Q: The target is an SRPBCC family protein from Actinomycetes.

Target sequence: MAEFEREREMPAPAEQVFAVAADVDRLNRWLPGMITVHPAEPPGLDVDVHDPDGDREAPGVLGARRDQLRLEWGRRGSGDYTGWLQVSSAERGTSYATLHLSFHGDQPANHGGHPAEEVERRLGEALDQLAELVAAG

Starting minibinder: MIEALRALLDRYPDTVELIFSRRQARRYLEFNRDTLERVPERAGVVAYRSRGGYYLFVAEEDGTVHIFTTDQPEALEALA

The two are predicted to dock like this:
């Protein structure tokens, strides 16, 4: 199991940051580039995770845990990956967003090198995009 | 146990399965300790409740932790 995690300070209170992050119309604008969300029948959202160096898709479900300020996603039934976003309050009306991806089994990212570095980069880019969406309102 | 839970919970389409190292599972509980309440376990599955749902923890012998999360409280009752 390879685990990847990045954290970034956000320029808004935690509940506002979470509301932006969990907005279904904006999920595909900030999520890491290997993740695509598709509308599904309530209550779930379908998620596809693409290997950054491959063409593999691993369909899953995304859930919002609003009382925890947390988004979570993973593959239903077998677990090729686990992802989550956690928002936490910081001082003076700011917050932190922590974004996590884990890959299970024989995934390219589990072998380090370029695939693992690509996941790290995409986590950072996702958090930067979330911060931009938060700043724009 | 894991396969049986997956089959049971497949009928609850908002259920997410999170697969953590022991360290990540501990961090999850620490982040949420003010919002998660331990409830009596059902069928040997450790369970927590939040305002919005239930969290079912199953640890494997290698230290891998599976957390099944759902916002449908009837999912926990299906274990009984």
């Amino acid at each position: 199991m390879a685990e990847f995690e990045r954290e970034r300070e956000m320029p808004a209170p935690a509940e506002q940051v979470f509301a932006v992050a969990a907005d279904v119309d904006r999920l595909n604008r900030w999520l890491p580039g290997m993740i695509t969300v598709h509308p599904a029948e309530p209550p779930g959202l379908d998620v596809d995770v693409h290997d950054p160096d491959g063409d593999r898709e691993a369909p899953g479900v995304l859930g919002a845990r609003r009382d925890q300020l947390r988004l979570e996603w993973g593959r239903r039934g077998s677990g090729d990956y686990t992802g989550w976003l956690q928002v936490s309050s910081a001082e003076r009306g700011t917050s932190y967003a922590t974004l996590h991806l884990s890959f299970h089994g024989d995934q390219p990212a589990n072998h380090g090198g370029h695939p693992a570095e690509e996941v790290e980069r995409r986590l950072g880019e996702a958090l930067d995009q979330l911060a931009e969406l938060v700043a724009a309102g | 146990m894991i396969e049986a839970l997956r089959a049971l919970l497949d009928r609850y389409p908002d259920t997410v399965e999170l697969i953590f190292s022991r360290r990540q599972a501990r961090r999850y509980l620490e982040f949420n300790r003010d919002t998660l309440e331990r409830v009596p376990e059902r069928a040997g599955v450790v369970a927590y409740r939040s305002r919005g749902g239930y969290y079912l923890f199953v640890a494997e012998e290698d230290g891998t932790v599976h957390i099944f999360t759902t916002d449908q409280p009837e999912a926990l009752e299906a274990l009984a």

A: Every structure and binding outcome here is a prediction, and nothing has been measured.

Q: What do T35R and Q72H do to the binder?

A: The variant comes out far behind the start in the prediction. Binder T35, in helix 2, only grazes target D67 and Q68, and loop residue Q72 has no steady partner. The variant cannot be placed reliably on the target, and those sparse contacts don't explain why.

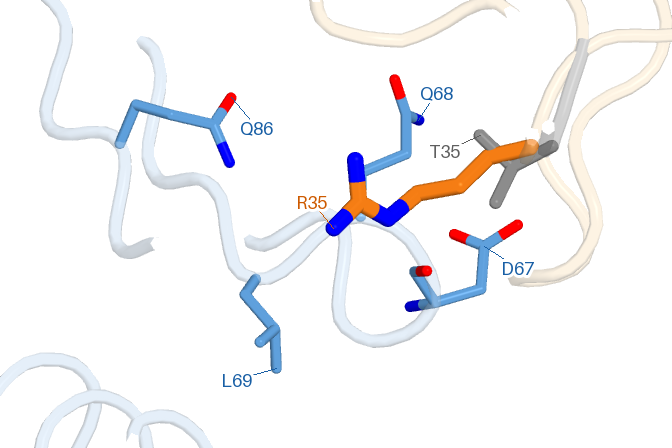
T35R overlaid on the earlier pose near target D67, Q68, L69 and Q86, with the old side chain gray, the new one orange and target residues blue. Only one of the repeated predictions is pictured each time, with dashes for its possible hydrogen bonds; the text counts only contacts that most of the models share.

Q: What about T15V, in the loop before strand 1?

A: It comes out ahead and becomes the current lead. Threonine brushes target V61 and R76, while valine brushes only V61. Elsewhere, binder Q72 gains contact with target P43 and binder R6 stops resting against target S78. Exchanging a hydroxyl for a methyl may suit the nonpolar V61, though that contact is faint.

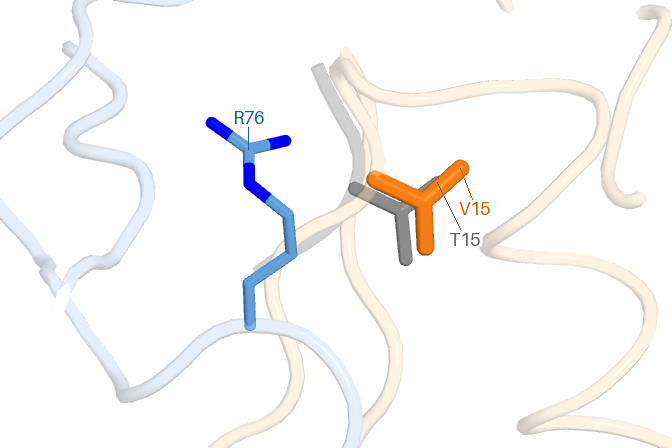
T15V beside target R76.

Q: And L36H with T70D?

A: This pair falls behind the current lead. Old and new side chains alike lie at the fringe, binder position 36 near target Q68 and position 70 near target R65. The aspartate forms no salt bridge with that arginine, and binder Q72 loses its contact with target P43.

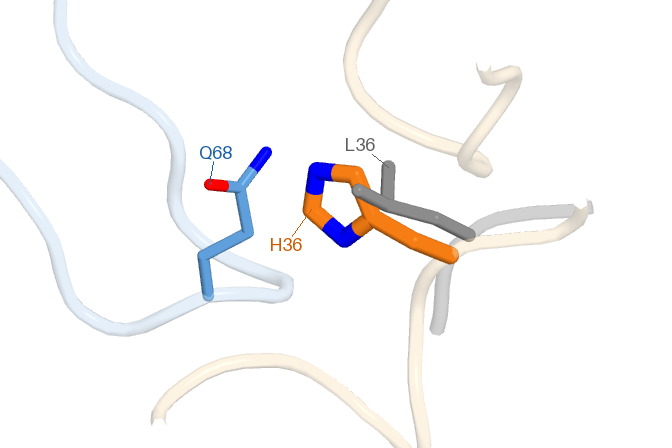
L36H beside target Q68.

Q: How do E17M and I19T fare in strand 1?

A: They come out ahead, and both carry forward. Binder M17 settles against target S78, which glutamate only skims. T19 retains isoleucine's contacts with target G79 and H104 and its backbone hydrogen bond to T82, and adds a backbone bond to H104. Binder Y54 now leans on target R65 and Q68, while binder R51 and Y55 lose their bonds to target D67 and Q68. A closer strand fit may explain the gain, but neither replacement can be credited alone.

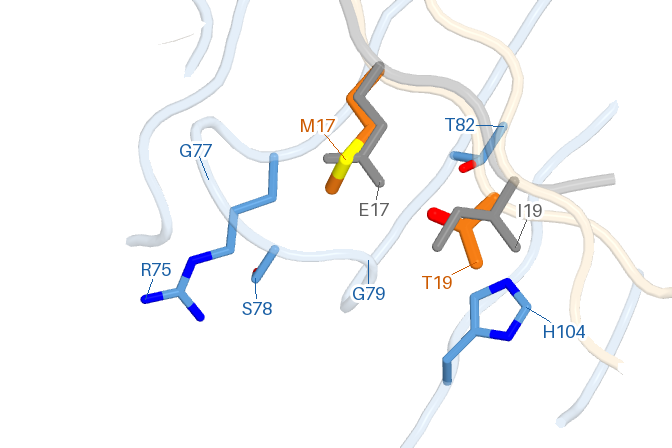
E17M and I19T near target G77, S78, G79, T82 and H104.

Q: What happens with F20D, on the same strand?

A: The prediction puts it far behind. The binder's phenylalanine lies against target T82 and W84, whereas aspartate leaves both and only skims M1 and H104. A small, charged group probably cannot replace a broad nonpolar ring beside tryptophan, even with a new hydrogen bond from binder Y28 to target Q68.

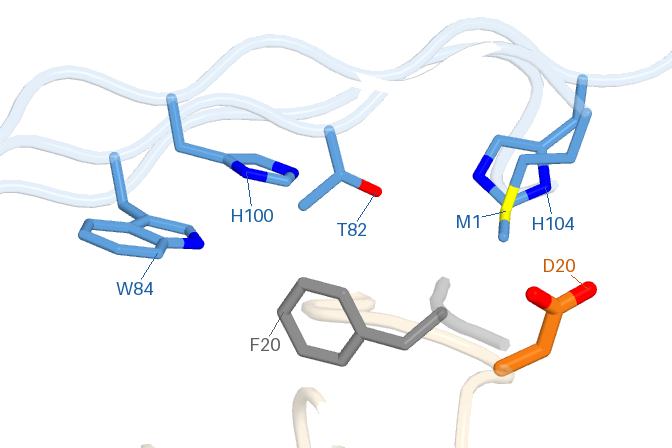
F20D with target M1, T82, W84, H100 and H104.

Q: And V16A with S21F?

A: These also land far behind. In the current lead, binder V16 nestles against target V61, E72 and W73, and binder S21 hydrogen-bonds to target E3. The variant has no dependable placement. Alanine offers less nonpolar surface and phenylalanine lacks serine's hydroxyl, so either could be responsible.

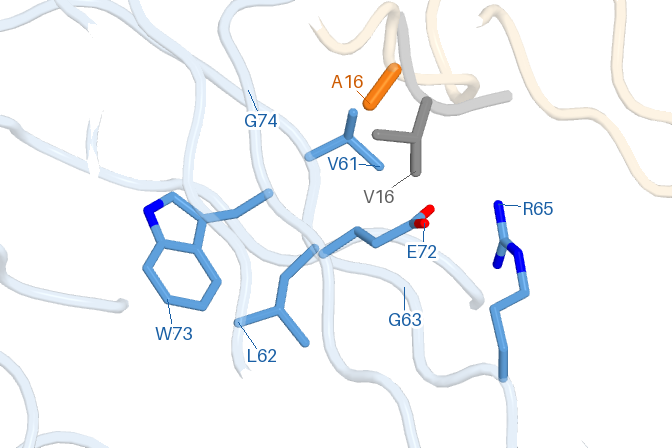
V16A near target V61, E72 and W73.

Q: What do L18N and Y54Q give?

A: A variant that trails by a wide margin. Binder L18, in strand 1, rests on target E72 and T82, and binder Y54, in strand 4, on target R65 and Q68. Both replacements trade a larger surface for a polar amide, which may cost packing, though the new binding position is too uncertain to show it.

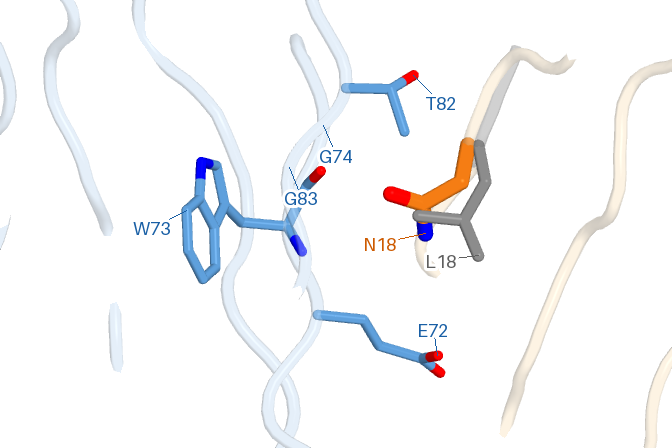
L18N overlaid on the earlier pose near target E72 and T82.

Q: How about L9I with F20I?

A: The pair comes out behind. Binder position 9, in helix 1, stays peripheral near target G77. I20 still meets target T82 but loses W84, and binder Y54 slips off target R65 and Q68. Despite new hydrogen bonds to target E3 and Q68, this suggests that being nonpolar may not suffice at position 20.

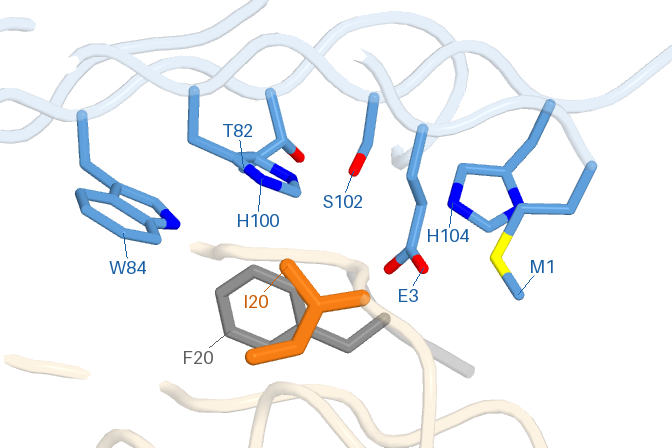
F20I near target T82, W84 and H100.

Q: And F20T with Q24R?

A: That variant finishes behind too. Binder T20 gives up target T82 and W84 for a hydrogen bond to E3. In helix 2, R24 loses glutamine's contact with target H100 but forms salt bridges with E3 and E5. Binder T19's backbone bond moves from target T82 to S102. The charge pairing looks suitable, yet may not repay the missing ring.

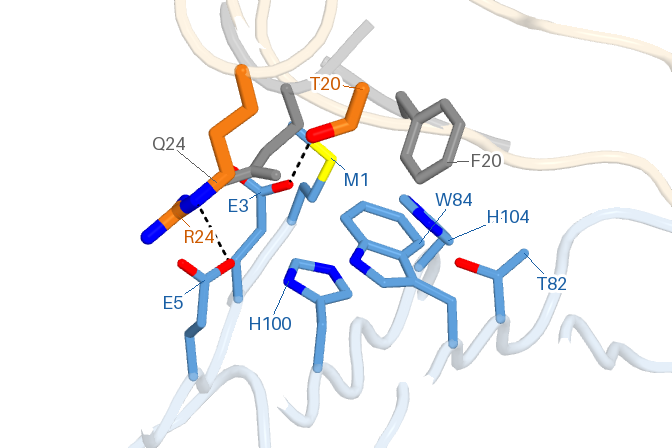
F20T and Q24R near target E3, E5, T82, W84 and H100.

Q: Where do V15P and Y54V land?

A: Far behind the current lead, with no settled position on the target. Binder V15 has only a glancing contact with target V61, but proline could constrain the backbone entering strand 1. At binder position 54, valine may be too short to reach target R65 and Q68.

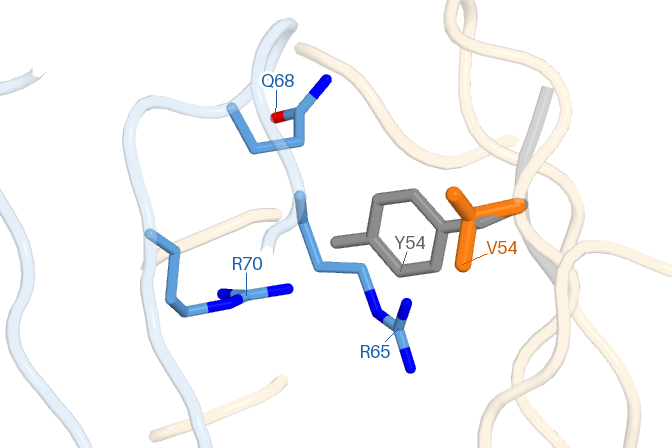
Y54V overlaid on the earlier pose near target R65, Q68 and R70.

Q: What does D71S do by itself?

A: It drops far behind in the prediction. Binder D71 sits in a loop with no lasting target contact, yet the variant's placement becomes unreliable. The contacts offer no explanation.

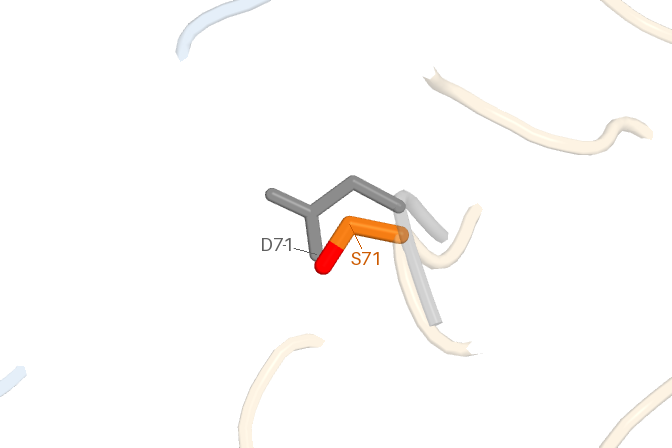
D71S overlaid on the earlier pose, with no target residue close enough to draw.

Q: And D14N with R27K?

A: Together they come out far behind, without a trustworthy bound arrangement. Binder loop residue D14 just skirts target V61 and R65, while binder R27, in helix 2, forms a salt bridge with target E5. Lysine preserves the charge but not arginine's forked hydrogen-bonding group, and asparagine removes a charge. Either could matter.

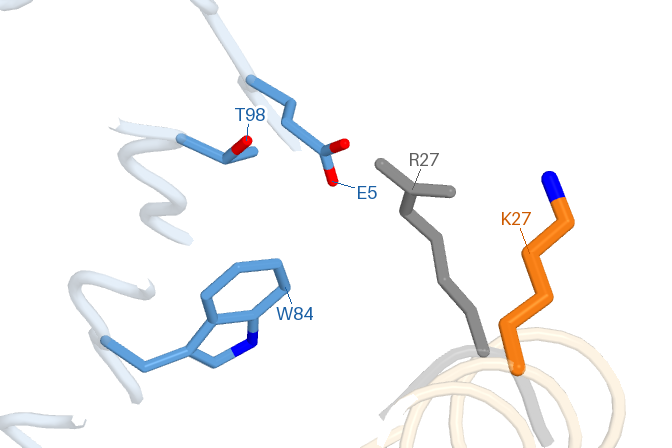
R27K overlaid on the earlier pose near target E5, W84 and T98.

Q: How do V16M and G52K compare?

A: They rank far behind, and the complex is again uncertain. Methionine may fit poorly where the binder's compact V16 meets target V61, E72 and W73. Binder G52 lies just beside target D67, so lysine might offer a charge partner, but it could also disturb a loop shaped around glycine.

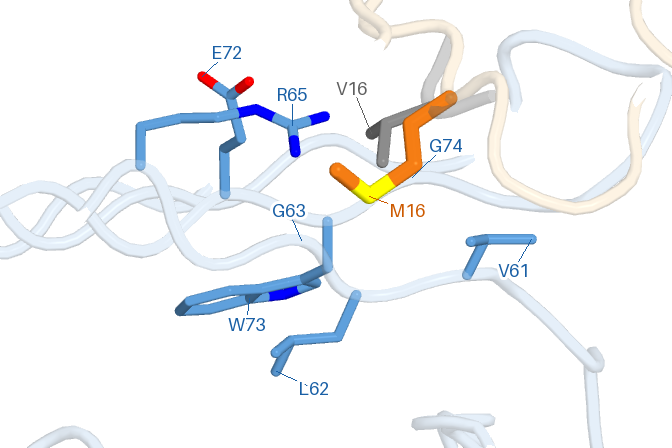
V16M overlaid on the earlier pose near target V61, E72 and W73.

Q: What about L18M with R27Q?

A: The prediction leaves this pair far behind, with no clear docking position. Methionine changes the shape that binder position 18 presents to target E72 and T82, and neutral glutamine cannot keep the salt bridge to target E5. Their effects cannot be separated.

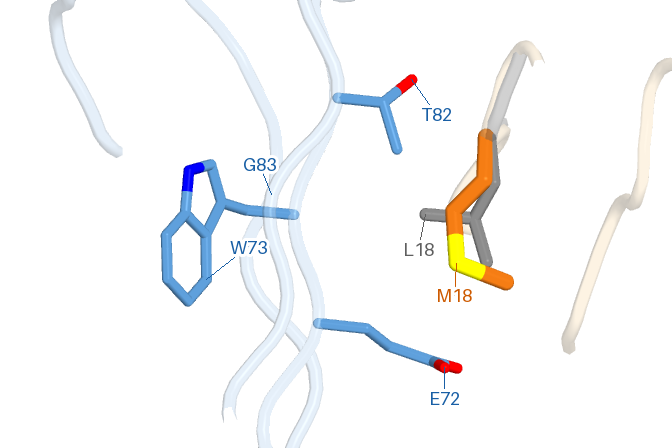
L18M overlaid on the earlier pose near target E72 and T82.

Q: And L18Q alone?

A: It comes out far behind. Glutamine still touches target E72 and T82 and even hydrogen-bonds to the backbone of G83. However, binder V16 loses target E72 and W73, and binder M17 loses target S78. Leucine's branched, nonpolar shape probably helps seat this whole stretch of strand.

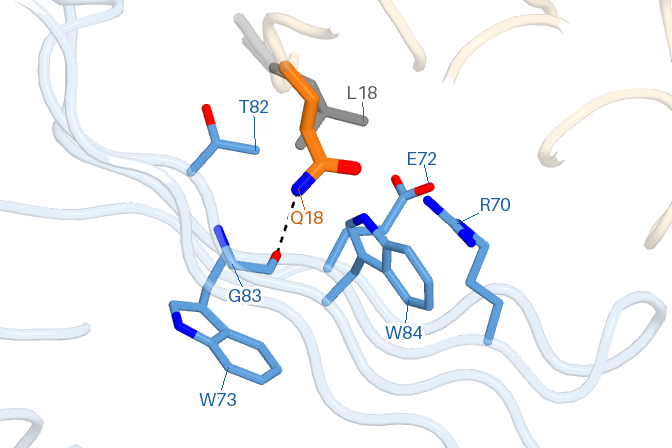
L18Q near target E72, W73, T82 and G83.

Q: What comes of P13V and L18E?

A: The variant falls far behind, and its placement is doubtful. Binder loop residue P13 hydrogen-bonds through its backbone to target R76, and valine may loosen that geometry. Glutamate at binder position 18 would bring a negative charge beside target E72, a plausible source of repulsion.

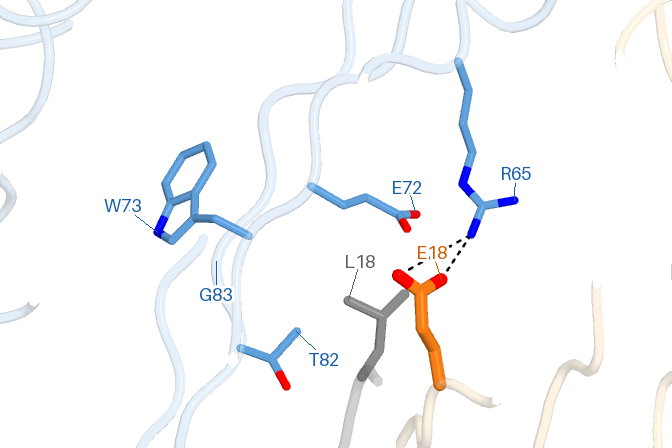
L18E near target R65, E72, W73 and T82.

Q: And L18V with Y54F?

A: These end up far behind, with no convincing fit to the target. Valine shortens the binder's reach toward target E72 and T82. Phenylalanine keeps the ring that meets target R65 and Q68 but lacks the hydroxyl. The old contacts don't reveal which loss counts.

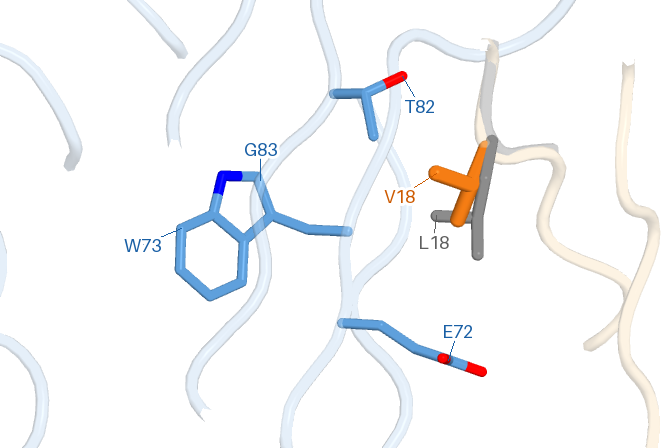
L18V overlaid on the earlier pose near target E72 and T82.

Q: How do M17I and S50A fare?

A: They come out far ahead and become the current lead. Binder I17 rests against target G77 as well as S78, and A50, in strand 3, grazes target Q68 where serine has no steady contact. Binder T19 and S21 gain backbone hydrogen bonds to target S102 and E3, and binder F20 reaches target H100. Isoleucine favors strands and may steady this one, though alanine's share is unknown.

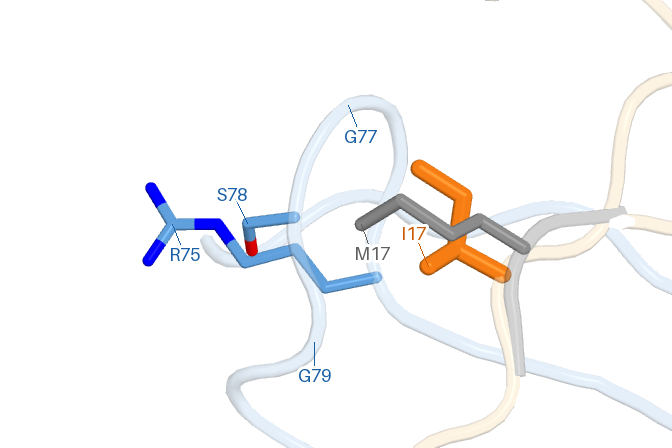
M17I near target R75, G77, S78 and G79.

Q: Which design is best overall?

A: That last variant, which carries T15V, E17I, I19T and S50A relative to the start. It comes out far ahead of the starting design, with a confidently predicted interface.

Final sequence: MIEALRALLDRYPDVVILTFSRRQARRYLEFNRDTLERVPERAGVVAYRARGGYYLFVAEEDGTVHIFTTDQPEALEALA

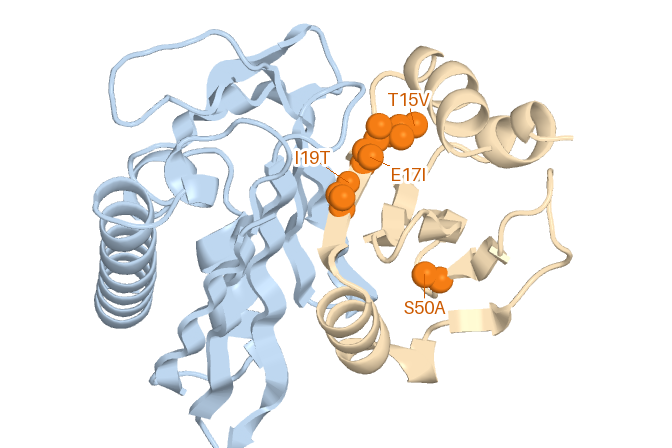
The final complex, with the target pale blue, the binder pale orange and side chains that differ from the start as orange spheres.

Q: What does this target want from a binder?

A: The predictions favor a closely fitted strand 1. Its backbone bonds to target T82 and S102 through binder T19, and to target E3 through binder S21. The binder's side chains there are mostly nonpolar: compact V16 against target V61, E72 and W73, branched I17 against G77 and S78, L18 against E72 and T82, and aromatic F20 against T82, W84 and H100.

Helix 2 supplies polar partners and more rings. Binder Q24 meets target E3 and H100, positively charged R27 pairs with target E5, and Y28 hydrogen-bonds to target R70 and E72. Binder Y28 and F31 both touch target W84, while binder Y54 covers target R65 and Q68. The helix contacts other than those of Q24, R27 and T35 go untested.

The clearest things to avoid are polar or charged replacements for binder L18 and F20, even when they offer a new hydrogen bond. The predictions also favor keeping binder V16, R27 and Y54, although these change only in pairs, and D71, despite its lack of steady target contact.